# Nanobody design against a DUF6974 domain-containing protein

The target was a DUF6974 domain-containing protein from Alphaproteobacteria.

Target sequence: MENHMKRQDEIFTPDVQAAFGEAGLLRRVVTQIWNREGLFQNGIIFEYADGDAFIACQDLLKRHYIPKIEMYKTKVVGSRGVIVHEIKREDYE

Starting nanobody, numbered sequentially: QVQLQESGGGLVQAGGSLRLSCAASGTIDFIVRLGWYRQAPGKEREFVAAIFSTGTTKYADSVKGRFTISRDNAKNTVYLQMNSLKPEDTAVYYCAVSTLSDEGGKYRRYWGQGTQVTVSS

Predicted complex (target, then binder):
Amino acid sequence: MENHMKRQDEIFTPDVQAAFGEAGLLRRVVTQIWNREGLFQNGIIFEYADGDAFIACQDLLKRHYIPKIEMYKTKVVGSRGVIVHEIKREDYE
Amino acid sequence: QVQLQESGGGLVQAGGSLRLSCAASGTIDFIVRLGWYRQAPGKEREFVAAIFSTGTTKYADSVKGRFTISRDNAKNTVYLQMNSLKPEDTAVYYCAVSTLSDEGGKYRRYWGQGTQVTVSS
């Protein structure tokens, strides 16, 4: 049984995760995206400490993520942005 | 597999400057982070400055504006320029490099033996 989580575990070994963490990756969220056309898409959200952390992780992505994703022949589309406002549940409690 | 040699430490009066060097040798695949840490007597080792493969730098708040990290890729050498030195900067300064091997994806951190920096009043 192949799935998105299995591929992510093969790429993000404990050693790879340690390298990304040192470069400033704070959070990696593996998602299944449901769209209105009934198609499931595999998604990943990378959250970085700041813009410098994003830049610092780019060489790691190019060397240790992108080539492995290309081995699965998966079409990849990405976007980036900055968090301008964050409200969590504990902010109301 | 990676060997680090620090140099440039010594005794300097407050307000003075020093430049530390750290030369890396051996088998070096991919460098995640090159950095400087320091440890004063009776205290834990603390972060000072780092430079990443992308050229991005980071500094501890206590040294921002006074210390500058840089690297010379041709010589596999990282430098720490320390200006406006204060007695509280007195410590053993350690060079560190973190690597992620191309084959097998193994994360490792290497430390130098340290160089003493002493800042007198």

All structures and binding effects here were computed and would need confirmation by experiment.

## T56→N, L100→D and G105→A

The predicted interface with T56→N, L100→D and G105→A was far worse than that of the starting design, with no reliable bound structure. In CDR3, L100 had rested against the target's D15, V16, A19 and H64. Burying a negative charge there was plausibly costly, though the mutations were not separated.

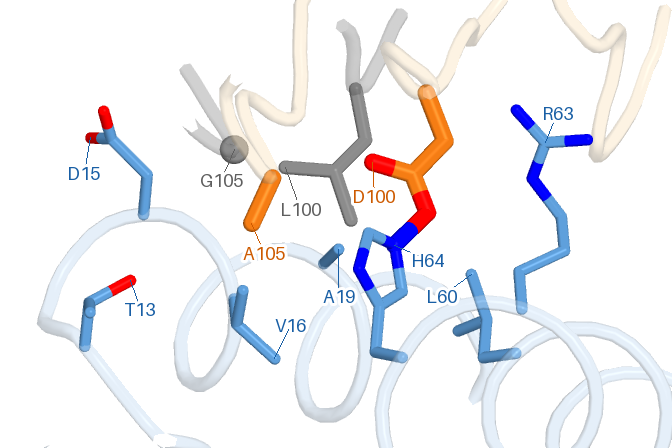
L100→D and G105→A near target D15, V16, A19 and H64, with old side chains gray, new ones orange and target residues blue. Throughout, dashed lines are the polar contacts of just the one model drawn; the text follows the consensus of the predictions, so the two can differ.

## F30→Y and R33→G

If tested, the design with F30→Y and R33→G in CDR1 would be expected to come out about level with the start. Y30 kept the ring's contacts with target D59, L60 and R63 and added a hydrogen bond to D59. G33 gave up a salt bridge to target E22. Gain and loss may have cancelled, and neither mutation was kept.

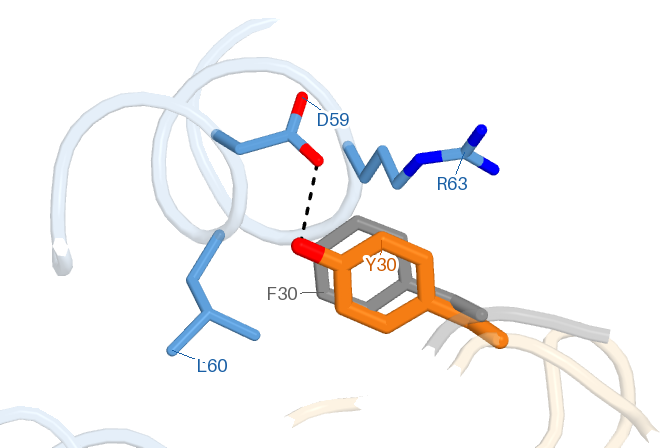
F30→Y beside target D59, L60 and R63.

## F52→Y, T56→V and K58→R

With F52→Y, T56→V and K58→R in CDR2, the binder was predicted to bind more readily, making this the best design so far. The new hydroxyl of Y52 reached the backbone of target E22. V56, with a methyl in place of threonine's hydroxyl, extended its packing from target D52 to the nonpolar I55 and A56. R58 formed a salt bridge with target D50, which lysine had only grazed. Any of these could have helped, and all three were carried forward.

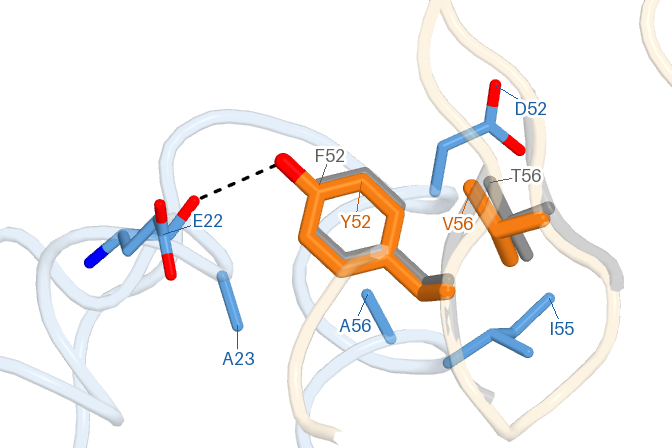
F52→Y and T56→V with target E22, A23, D52, I55 and A56.

## R33→Y

The computed affinity of the R33→Y design came out behind the best design so far. Tyrosine still lay against target E22 but could not replace the salt bridge, and the binder's Y107 lost its packing there too. The missing positive charge was a likely cause.

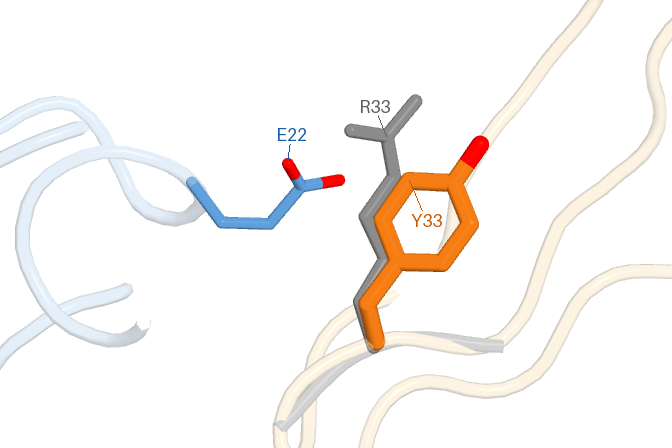
R33→Y next to target E22.

## Y52→K and L100→I

Carrying Y52→K and L100→I, the binder fell far short of the best design so far in predicted binding and could not be placed reliably. Lysine removed the ring that had covered target A23 and A56, while isoleucine moved a branch point beside target V16 and A19. Either could have spoiled the fit.

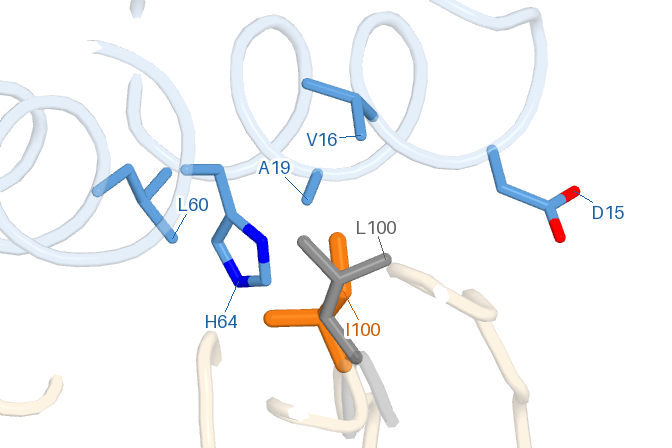
L100→I among target D15, V16, A19, L60 and H64.

## K106→R

The modelled interface for K106→R was about as good as that of the best design so far. Both side chains formed a salt bridge from CDR3 to target D15, so arginine apparently added nothing, and lysine stayed.

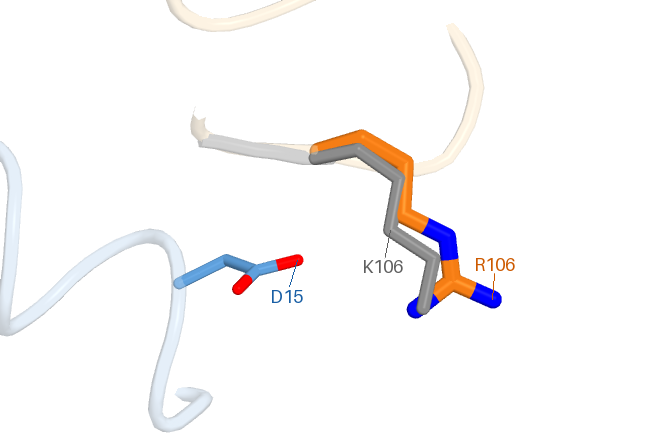
K106→R beside target D15.

## F30→L and G105→D

In a test, F30→L with G105→D would be expected to finish roughly level with the best design so far. L30 touched target L60 and R63 but no longer D59. D105 only brushed target D15, and the binder's K106 lost its salt bridge there. A new backbone hydrogen bond from binder G104 to target T13 may have compensated.

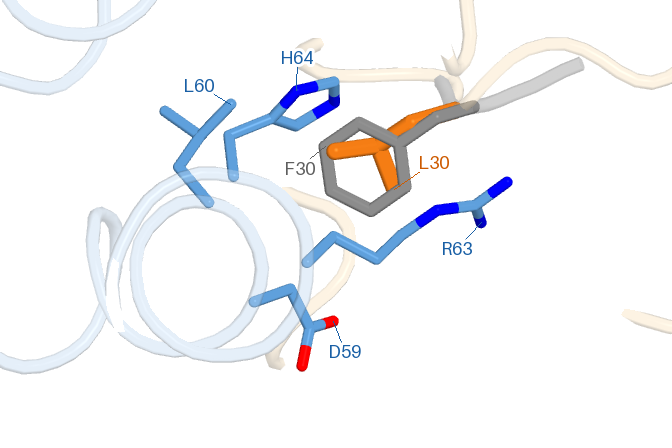
F30→L with target D59, L60, R63 and H64.

## F30→W, V56→Y and Y107→L

Given F30→W, V56→Y and Y107→L, the binder was predicted to bind far less readily than the best design so far, and no convincing complex emerged. Y107 in CDR3 had spanned target D15, A18, A19 and E22. Losing that ring may have mattered, as may the added bulk at binder positions 30 and 56.

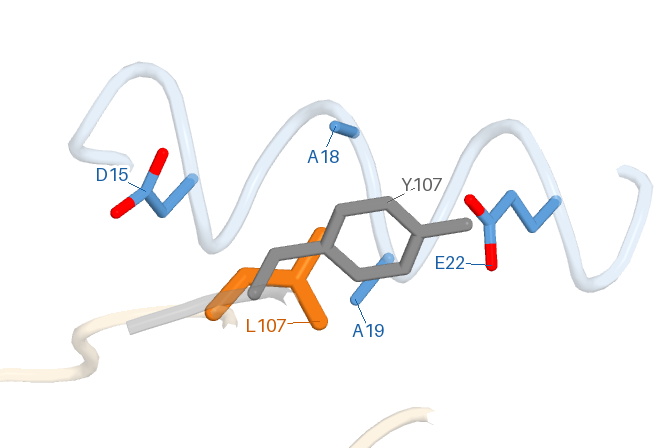
Y107→L against target D15, A18, A19 and E22.

## L34→S and K106→R

The predicted affinity of the design with L34→S and K106→R came out ahead, and it became the best design so far. Position 34 in CDR1 made no lasting target contact before or after, and R106 lost the salt bridge to target D15. Elsewhere, the backbone of binder S101 gained a hydrogen bond to target H64, while binder F30 and L100 shed some packing. Since K106→R alone had been neutral, S34 may have acted indirectly through loop shape, but the contacts did not clearly explain the gain.

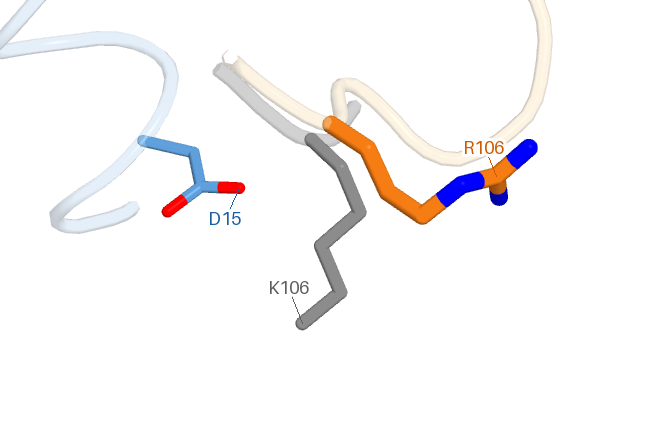
K106→R near target D15.

## V32→L, V56→R and S101→F

The binder bearing V32→L, V56→R and S101→F greatly underperformed the best design so far in modelled binding, and its placement was uncertain. V56 had sat against target D52, I55 and A56, where a long, charged arginine may not have fitted. The larger side chains introduced near target L60 and H64 could also have interfered.

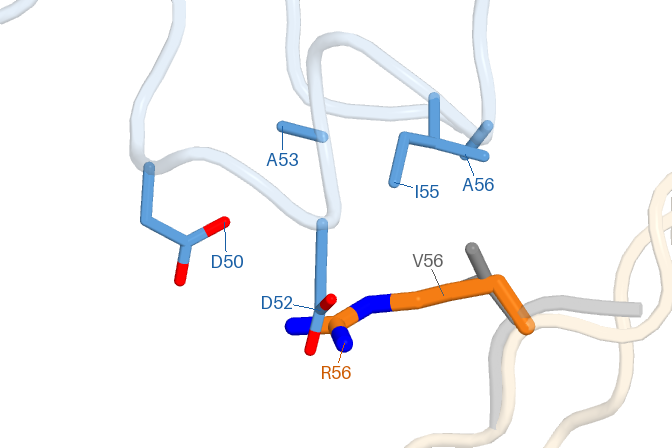
V56→R, overlaid on the earlier design's pose, with target D50, D52, A53, I55 and A56.

## R33→Y alongside S34 and R106

With R33→Y in this background, the predicted interface was worse than that of the best design so far. Tyrosine again kept the packing on target E22 and lost the salt bridge. No other contact changed, which strengthened the case for charge as the cause.

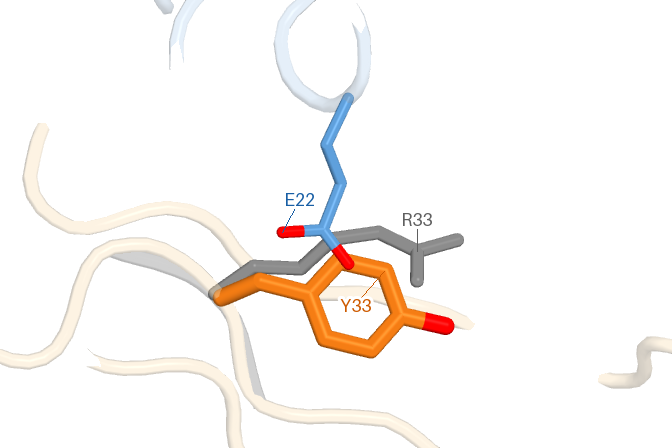
R33→Y facing target E22.

## S53→N and S98→N

If tested, S53→N with S98→N would be expected to trail the best design so far. N53 in CDR2 preserved serine's contacts with target D59, but N98 in CDR3 lost the hydrogen bond to target E22. The binder's T54 and L100 also lost contacts, suggesting that one or both larger side chains disturbed the fit.

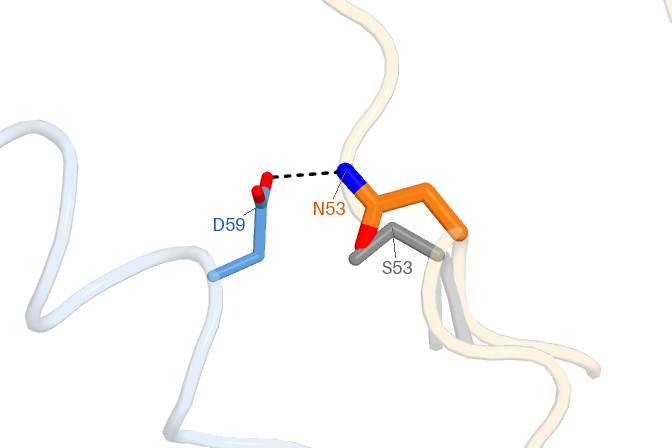
S53→N beside target D59.

## V32→F

With V32→F alone, the binder was predicted to bind more readily, and this became the best design so far. In the parent design, this CDR1 valine had packed only against target L60. Phenylalanine also reached target A19 and E22, and binder L100 gained contact with target L60. The ring probably filled space between the two helical stretches of the site.

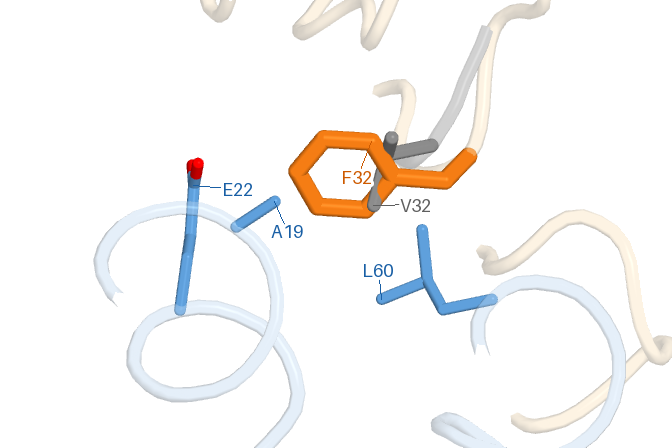
V32→F among target A19, E22 and L60.

## Y52→F

The computed affinity of the Y52→F design came out about even with the best design so far, and tyrosine stayed. The hydrogen bond to the backbone of target E22 disappeared, but the ring still covered target A23 and A56. The hydroxyl seemed dispensable, although a new salt bridge from binder R58 to target D52 could have masked its loss.

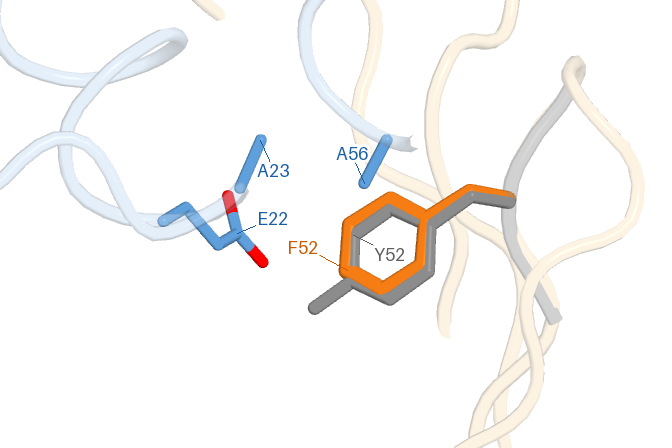
Y52→F with target E22, A23 and A56.

## L100→W

Carrying L100→W, the binder underperformed the best design so far in predicted binding. Tryptophan kept leucine's contacts with target V16, A19, L60 and H64 and added R63, but binder F32 lost its packing on target E22. The large ring may have crowded this shared patch.

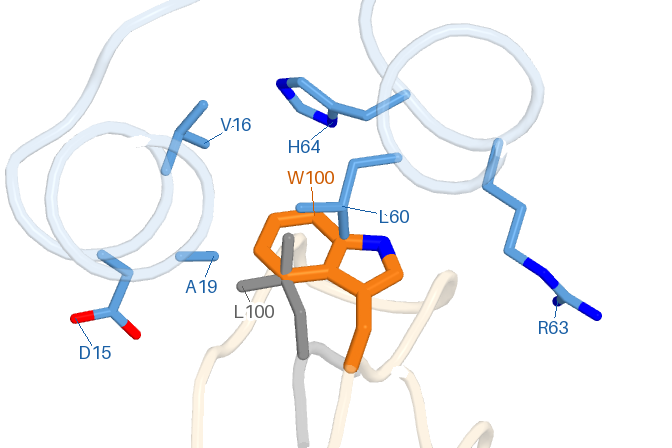
L100→W among target V16, A19, L60, R63 and H64.

## Y52→H and Y107→V

The modelled interface for Y52→H with Y107→V was far worse than that of the best design so far. H52 still lay on target A23 and A56, but V107 no longer reached target A18. Both positions lost their hydrogen bonds to target E22, and binder F32 and S98 lost their hold on it too. This broad retreat from E22 probably explained the drop, though neither mutation could be singled out.

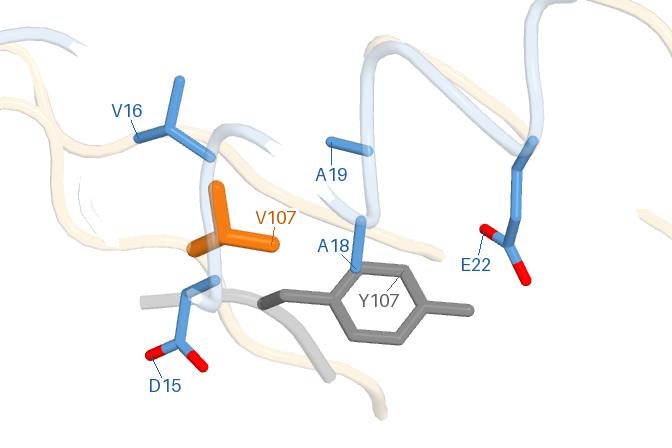
Y107→V against target D15, V16, A18, A19 and E22.

## Y107→F

In a test, Y107→F would be expected to come out about level with the best design so far. Phenylalanine lost the hydrogen bond to target E22 but kept the backbone bond to D15 and the packing along D15, A18, A19 and E22. The ring therefore seemed to matter more than its hydroxyl. Tyrosine was retained.

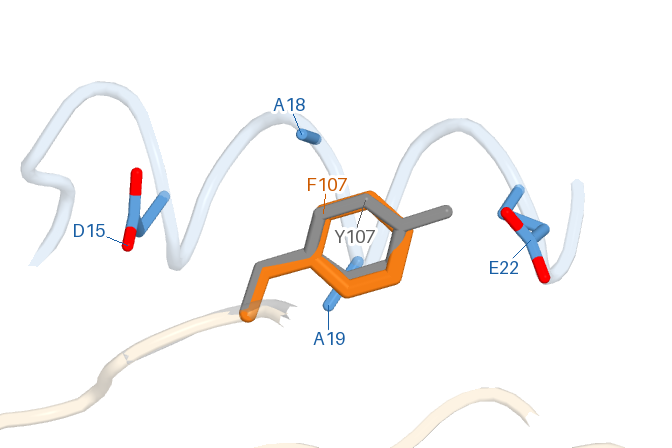
Y107→F along target D15, A18, A19 and E22.

## T54→I

After T54→I in CDR2, the binder was predicted to bind less readily than the best design so far. Isoleucine had no hydroxyl to bond with the backbone of target I55, and both it and binder V56 lost contact with target A56. A small polar side chain apparently suited this close approach to the helix.

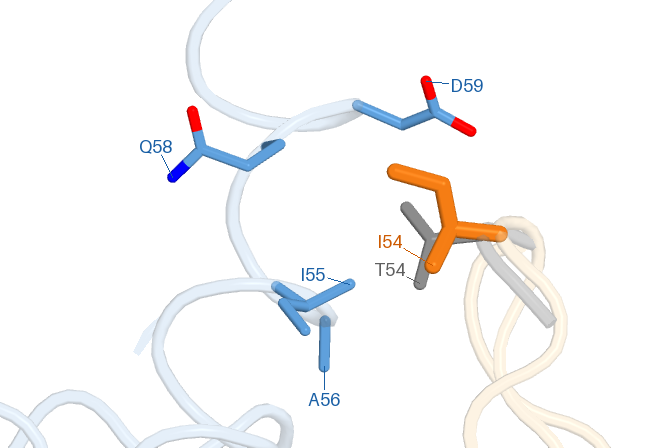
T54→I beside target I55, A56, Q58 and D59.

## F30→G

The predicted affinity of the F30→G design came out about even with the best design so far, and the mutation was not kept. Packing on target D59 and R63 largely vanished, as did the backbone bond from binder Y107 to target D15. New backbone hydrogen bonds from binder D29 to target R63 and from binder L100 to target H64 may have made up the difference.

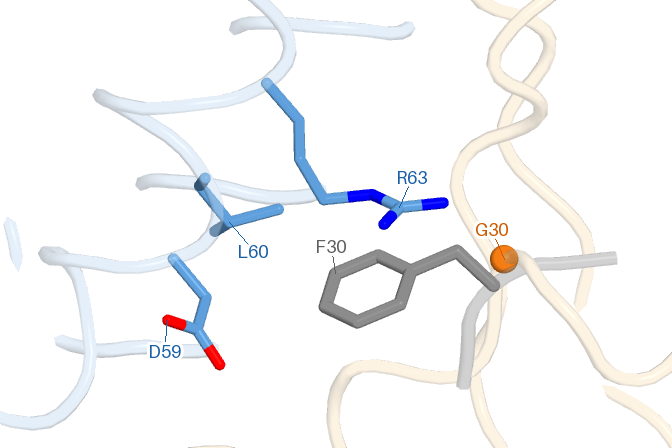
F30→G near target D59, L60 and R63.

## The mutations carried forward

The best design overall combined V32→F, L34→S, F52→Y, T56→V, K58→R and K106→R. It was predicted to bind far better than the start, with moderate confidence in the modelled interface.

Final sequence: QVQLQESGGGLVQAGGSLRLSCAASGTIDFIFRSGWYRQAPGKEREFVAAIYSTGVTRYADSVKGRFTISRDNAKNTVYLQMNSLKPEDTAVYYCAVSTLSDEGGRYRRYWGQGTQVTVSS

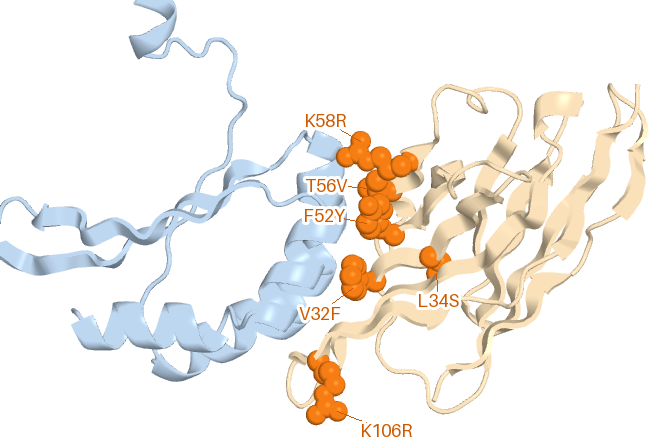
The final complex, with the target pale blue, the binder pale orange and the mutated side chains as orange spheres.

## What this target wants from a binder

The predictions favored nonpolar packing on the target's helices: phenylalanine at binder position 32 and leucine at 100 around target A19 and L60, and either tyrosine or phenylalanine at 52 and 107. They also favored polar partners for target E22, supplied by binder R33, S98 and the unvaried R109. In CDR2, the small, hydrogen-bonding T54 was preferred, while V56 and R58 were supported only as part of a group. Binder position 30 was tolerant, and 106 accepted lysine or arginine.

The predictions argued against tyrosine at binder position 33, isoleucine at 54 and tryptophan at 100. The largest predicted losses all came from combined mutations, each set removing a six-membered ring at 52 or 107 or putting a charge at 56 or 100, so those changes are best avoided.